Designing a minibinder against an abortive infection protein-like domain

The target is the abortive infection protein-like C-terminal domain-containing protein from Bacilli.

Target sequence: MLYLLTDDKKIERIDDYGTVTPQIEKSFEFGNDQILKKILNQAVELYKSPDIQSRKYSVEKLWDAYERLKSYYDLSGGKKHNSINTIINQIAGENEEFLNLLNIEFKALTDYGNKFSIRHSERSQVEISDEQHYDYLFNRCLSLIALALHYLDN

Starting binder sequence: HSSLSSSDSDRLFKALMQLADQFDDADISGDEAAQSRLTTAILDQVEVVLSSENGEEYEEDVYDTLRKLLRILKFKGDDASAQKVIDVIDRHF

Structure prediction before any mutation:
Amino acid sequence: MLYLLTDDKKIERIDDYGTVTPQIEKSFEFGNDQILKKILNQAVELYKSPDIQSRKYSVEKLWDAYERLKSYYDLSGGKKHNSINTIINQIAGENEEFLNLLNIEFKALTDYGNKFSIRHSERSQVEISDEQHYDYLFNRCLSLIALALHYLDN
Amino acid sequence: HSSLSSSDSDRLFKALMQLADQFDDADISGDEAAQSRLTTAILDQVEVVLSSENGEEYEEDVYDTLRKLLRILKFKGDDASAQKVIDVIDRHF
């Protein structure tokens, strides 16, 4: 793992995937949910840390942001699928193939996050032992969140 | 048991979500005392929501909230608060 020293004297790891860019971080300003923006910024800070526990926590914090994003339009609770459908339709518009892809992607990330989060407290949780798997999950989820943020109503 | 109308259940659930938002803000700002107090308030509100007439409609959202609390409290090393969350999860789920 390669590291750099930032201008403000923090040690950060070099992101092999190149997904965390100033352009991605600028997308966090879209929408009107300030807590979502704070969670996203914290997740990125944790992701850049050389500490392995911070990198593991970065994935969990990003999933907190992801779950909050899915509820962006859900004012009453219990209607999370309606909010997800609204987001998907806003992104895909009339592109039915992209709509189908987004439906698959949201389901896959939700299903994985539920198994990861549910089993954490029960010690039967699937352990991610490979650091590359953490980075992949982070970047995959971040890409979807960043895409969705561009389309949110403010 | 006699419960409030479905609009009252929505109000109780929204109150829970407002407490969860305050917990997220306290976590981001590093205010551990507020996190501990909010944990107690959230767990009390969970009991109210789940006891309401249509409380079963919110079970998935309540469980998601409790899992988030548990993960954050364990990461911060607040084992006493984490155990309270575990006890509520075990009682209802």

Nothing here was tested at the bench, and all structures and effects on binding are computed predictions.

Design 1. Arg67His and Arg71Trp, both in the binder's third helix, give a predicted loss against the starting design. Originally, Arg67 hydrogen bonds to target Asn114, while Arg71 lies against target Glu60 and forms salt bridges with it and target Asp64. The variant cannot be placed reliably, so its contacts are unknown. Removing a positive charge from this acidic patch is a plausible cost, though the replacements cannot be judged separately.

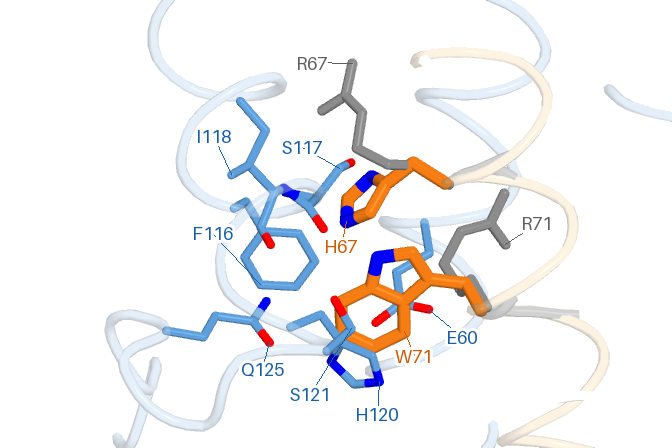
Arg71Trp and Arg67His laid onto the earlier pose near target Glu60, Ser117 and His120, with old side chains gray, new ones orange and target residues blue. Each close-up shows one of several predicted models, with close polar atoms joined by dashes; the text counts only contacts that most of the models share.

Design 2. Gln35Met, in the second helix, leaves predicted binding about the same. The glutamine has no persistent contact with the target, which may explain the indifference, although the variant's pose is uncertain. The starting sequence remains the working design.

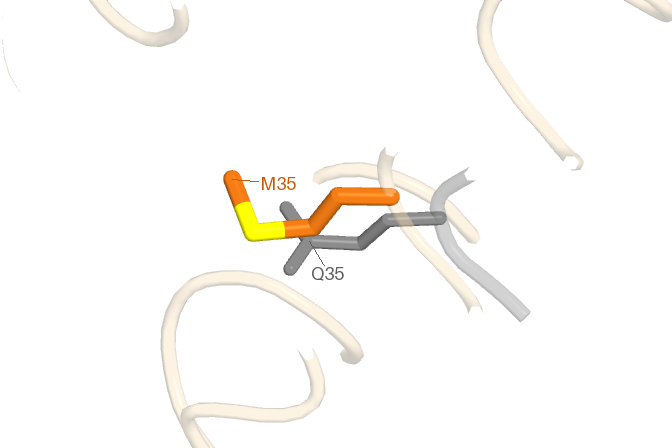
Gln35Met, with no target residue close enough to draw.

Design 3. Lys74Arg, in the third helix, is expected to reduce affinity. The lysine only grazes target Ser121. Arginine keeps the charge but ends in a broader group. With no dependable pose for the variant, the contacts do not explain the loss.

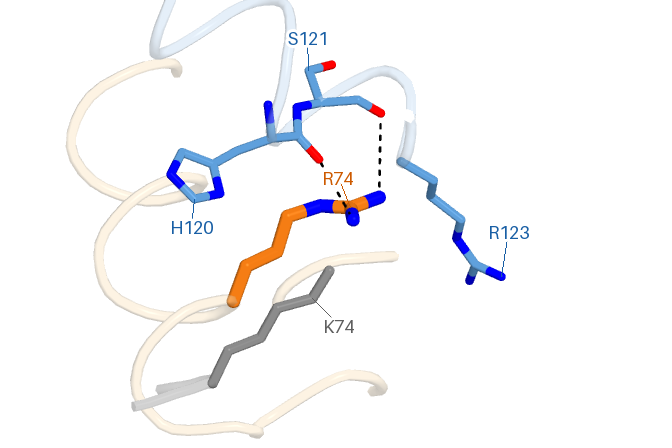
Lys74Arg beside target His120, Ser121 and Arg123.

Design 4. With Arg67Phe and Lys74Arg together, predicted binding is weaker. Phenylalanine cannot supply the hydrogen bond that Arg67 makes to target Asn114, but the pose is unresolved. Since Lys74Arg already underperforms alone, the ring need not be the cause.

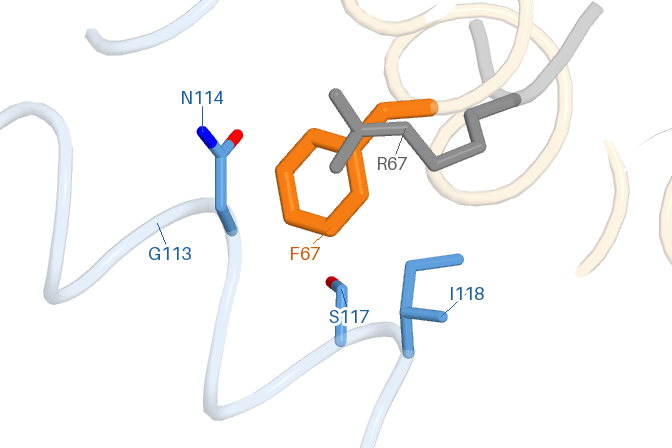
Arg67Phe near target Asn114, Ser117 and Ile118.

Design 5. Glu59Arg, a charge reversal in the third helix, underperforms in silico. The glutamate makes no lasting target contact and the variant has no trustworthy pose, so no particular interaction accounts for the result.

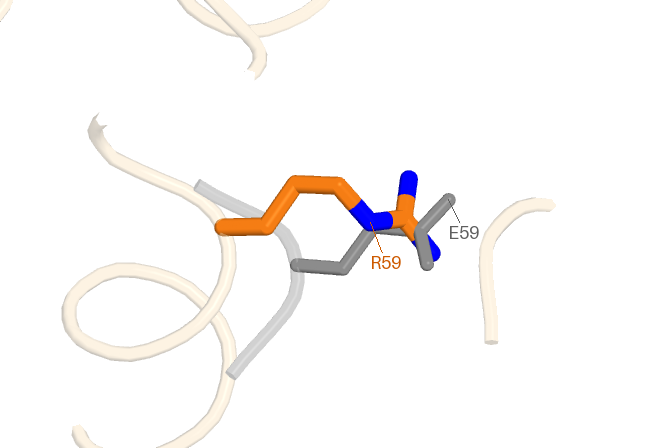
Glu59Arg, with no target residue within drawing range.

Design 6. Arg67Ser combined with Phe75Leu is predicted to weaken binding. In the working design, Arg67 bonds to target Asn114, and Phe75, farther along the same helix, rests against target Tyr57. Leucine is still hydrophobic but lacks the flat face that suits an aromatic neighbor. That could matter, but the pose is uncertain and neither replacement is isolated.

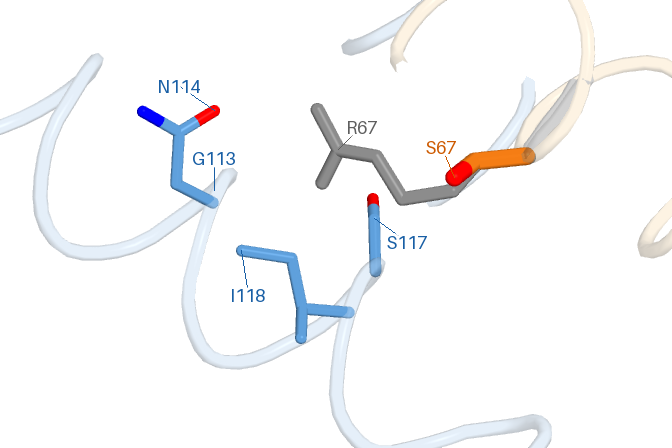
Arg67Ser laid onto the earlier pose near target Asn114, Ser117 and Ile118.

Design 7. Asp61Glu, in the third helix, brings a predicted loss. The aspartate hydrogen bonds to the backbone of target Gly78 and pairs with target Lys80, despite the like charge of target Asp74 nearby. An extra methylene may push the carboxylate out of register, though there is no reliable pose to confirm this.

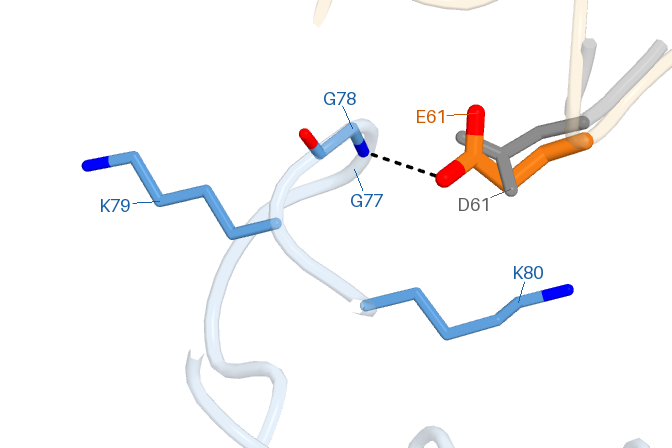
Asp61Glu beside target Gly77, Gly78, Lys79 and Lys80.

Design 8. Arg71Gln with Phe75Gln is expected to reduce affinity. Neutral glutamine can reproduce neither the salt bridges from Arg71 to target Glu60 and Asp64 nor the aromatic packing of Phe75 on target Tyr57. Either could be responsible, and the new pose is undetermined. The starting sequence is still the working design.

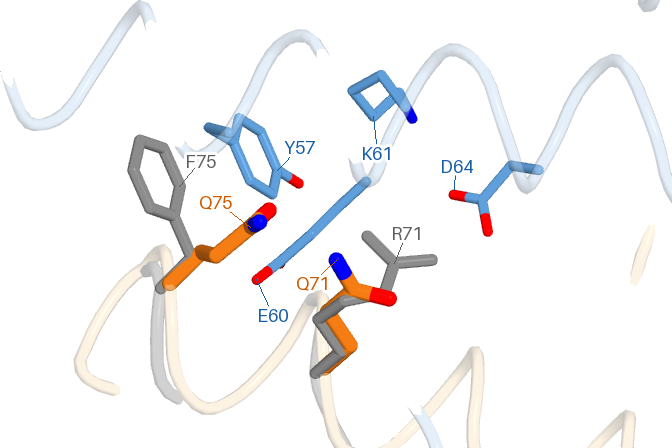
Arg71Gln and Phe75Gln laid onto the earlier pose near target Tyr57, Glu60, Lys61 and Asp64.

Design 9. Arg67Glu produces no appreciable predicted change and is set aside. The hydrogen bond to target Asn114 disappears, and the glutamate merely brushes target Arg119. Tolerance of a reversed charge suggests that neither the arginine's charge nor its bond is essential.

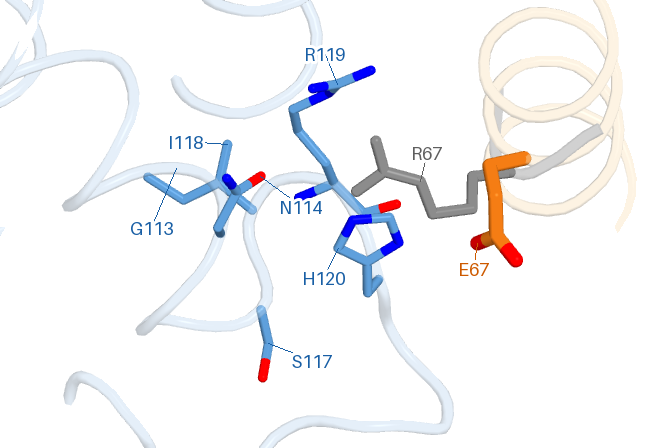
Arg67Glu near target Asn114, Ser117, Arg119 and His120.

Design 10. Leu12Gln in the first helix and Ala41Gln in the second together give a predicted gain. Neither position holds a steady target contact before or after. Elsewhere, binder Arg67 gains a hydrogen bond to target Ser117, while binder Asp61 loses its salt bridge to target Lys80. The effect is presumably indirect, perhaps through the arrangement of the binder's helices, and cannot be assigned to either glutamine. This becomes the working design.

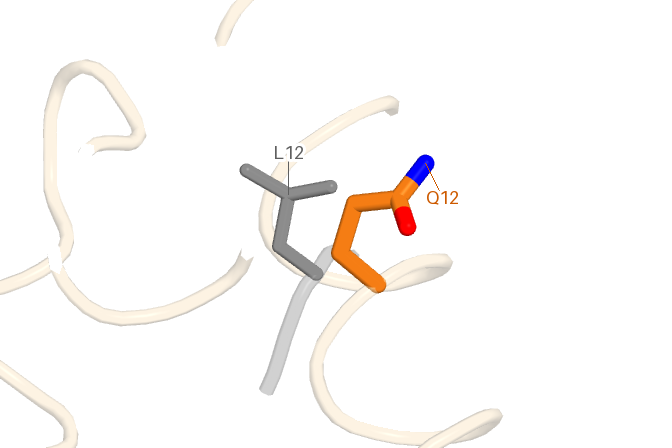
Leu12Gln, with no target residue near enough to appear.

Design 11. Asp24Leu and Asp64Tyr cause a large predicted loss against design 10. Binder Asp24, in the first helix, lies against target Ile35. Binder Asp64, in the third, pairs with target Lys80 while sitting near the like charge of target Glu67. Losing that salt bridge or accommodating a bulky ring might be costly, but the variant has no reliable pose and the two effects are confounded.

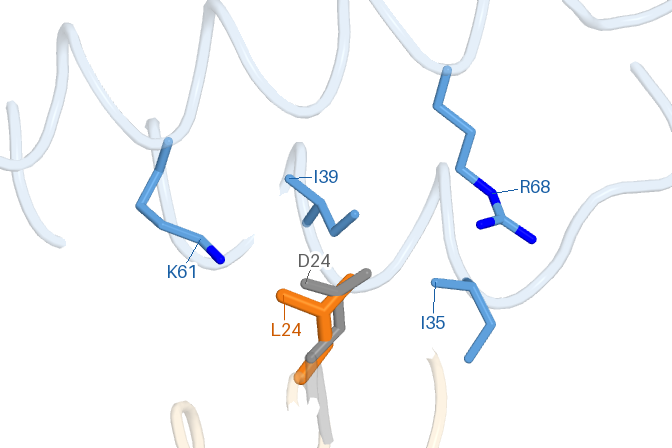
Asp24Leu laid onto the earlier pose near target Ile35, Ile39, Lys61 and Arg68.

Design 12. With Lys68Met, in the third helix, predicted binding is much weaker. The lysine packs against target Asp64. Methionine has a similar length but no charge, so the result suggests that a positive group matters beside this acidic patch, even without a defined salt bridge. The variant's own placement is uncertain.

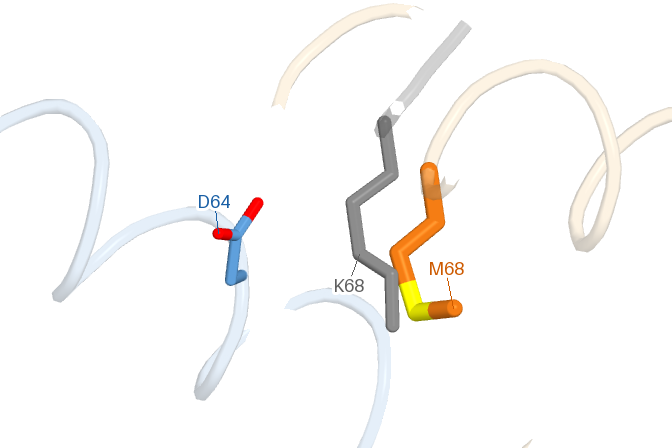
Lys68Met beside target Asp64.

Design 13. Tyr63Asp and Arg67Lys, a turn apart in the third helix, leave predicted affinity essentially unchanged. Tyr63 makes only glancing contact with target Arg119, while Arg67 packs against target Asn114 and hydrogen bonds to it and Ser117. Neither new residue keeps a stable contact. As in design 9, the arginine's bonds appear dispensable. Design 10 remains the working design.

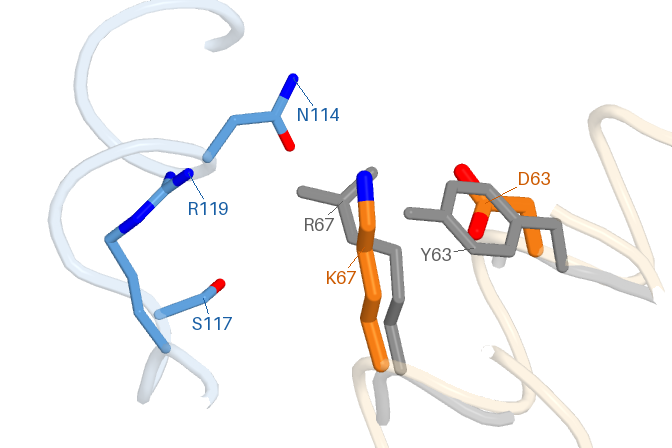
Arg67Lys and Tyr63Asp near target Asn114, Ser117 and Arg119.

Design 14. Ile72Ala with Lys74Arg, both in the third helix, outperforms the working design in silico. Ile72 lightly touches target Tyr57 and Asp64, and alanine retains only the touch on Tyr57. Position 74 trades packing on target Ile118 for slight contact with His120 and Ser121. The clearer gains lie elsewhere: binder Asp24 pairs with target Lys61, binder Asp27 hydrogen bonds to target Gln42, and binder Phe75 packs against target Ser54. A smaller residue at 72 may let the helices settle differently. Lys74Arg alone underperforms in the starting sequence, but the background has since changed, so neither replacement can take sole credit. Both are carried forward.

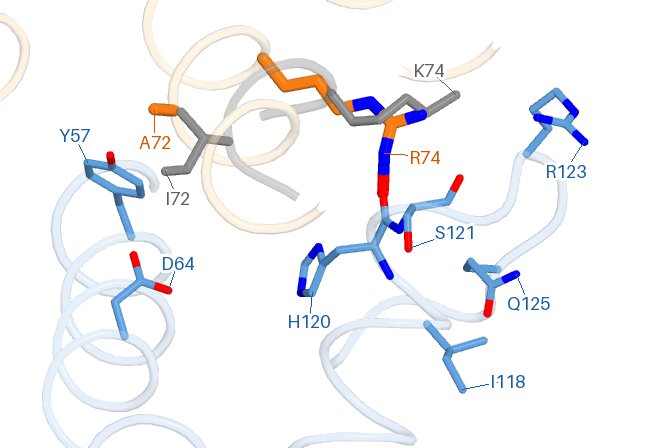
Lys74Arg and Ile72Ala near target Tyr57, Asp64, Ile118, His120 and Ser121.

Design 15. Arg67Ser, this time alone, is predicted to strengthen binding. Arginine bonds to target Asn114 and packs against Ser117, whereas serine hydrogen bonds to target His120 and Glu122, and the pose shifts. Binder Tyr63 now packs against target His120 and bonds to Glu122, and binder Ile28 meets target Ile39. Binder Tyr58 leaves target Gly77, and binder Asp61 loses both its bond to target Gly78 and its unfavorable approach to target Asp74. A short hydroxyl side chain probably lets the helix fit this target loop more closely than the larger residues tried here. The predicted loss in design 6 may therefore reflect Phe75Leu or the earlier background. Ser67 joins the working design.

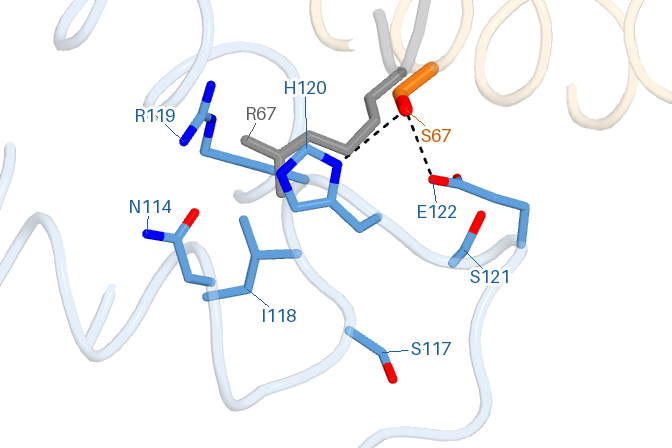
Arg67Ser beside target Asn114, Ser117, His120 and Glu122.

Design 16. Asp24Leu, on its own, is expected to enhance affinity. The aspartate by now only skims target Ile35, Ile39 and Lys61, while leucine packs against Ile39, a plausible benefit of matching nonpolar surfaces. Binder Asp27 gains packing on target Tyr57, and binder Arg74 bonds to target Ser121. In exchange, the salt bridges from binder Asp21 to target Arg68 and binder Asp27 to target Lys61 are lost, as is the packing of binder Ile28 on target Ile39. The large predicted loss in design 11 thus probably arises from Asp64Tyr or the earlier pose. Leu24 is retained.

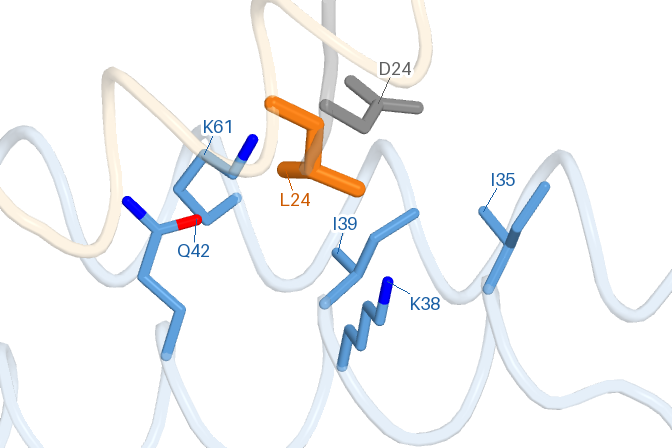
Asp24Leu near target Ile35, Ile39 and Lys61.

Design 17. Asp25Leu, at the next position in the first helix, underperforms in silico. The aspartate forms a salt bridge with target Lys38, against which leucine can only pack. The Asp21 and Asp27 salt bridges return, but the contacts newly made by binder Asp27 and Arg74 in design 16 vanish. Unlike its neighbor, position 25 faces a charged partner and appears to need the complementary charge. The replacement is discarded.

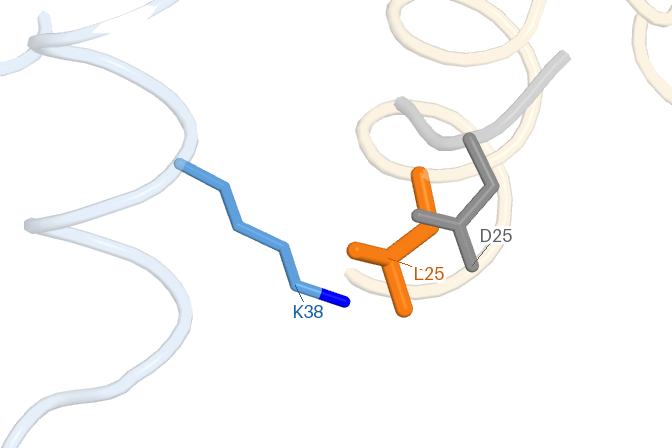
Asp25Leu beside target Lys38.

Design 16 is the best overall, carrying Leu12Gln, Asp24Leu, Ala41Gln, Arg67Ser, Ile72Ala and Lys74Arg. Its predicted binding is far stronger than that of the starting design, and its interface is modelled with confidence.

Final binder sequence: HSSLSSSDSDRQFKALMQLADQFLDADISGDEAAQSRLTTQILDQVEVVLSSENGEEYEEDVYDTLSKLLRALRFKGDDASAQKVIDVIDRHF

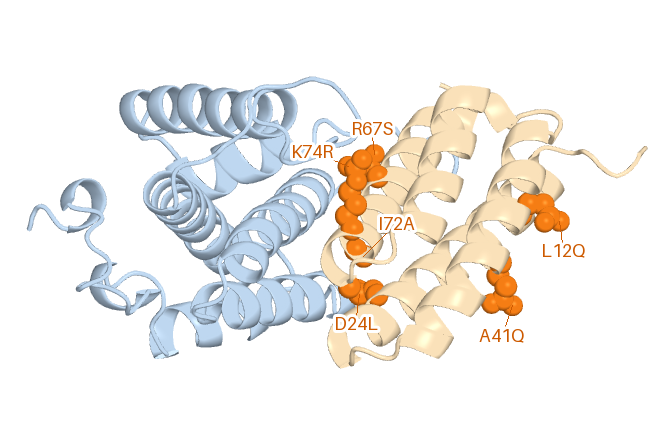
The final complex, with the target pale blue, the binder pale orange and side chains that differ from the start as orange spheres.

The predictions favor an interface carried by the binder's first and third helices. On the first, they favor a nonpolar residue at 24 against target Ile39 and an acid at 25 for target Lys38. Alongside these, Asp27 hydrogen bonds to target Gln42 and Tyr57, and Ile28 packs against target Lys38 and Gln42.

On the third helix, they favor Lys68 and Arg71 facing the acidic patch of target Glu60 and Asp64, and aromatic Phe75 against target Leu46, Gln53, Ser54 and Tyr57. The target loop from Arg119 to Arg123 takes polar partners: binder Asp64 pairs with Arg119, small Ser67 bonds to His120, Tyr63 bonds to Glu122 and Arg123, and Arg74 bonds to Ser121.

The clearest things to avoid are removing the charge at binder position 25 or 68. Replacing Asp64, Arg71 or Phe75 also looks risky, though each was changed only as part of a pair. Finally, the predicted value of a replacement can depend on its companions and on the pose, so one that underperforms in one setting may be favored in another.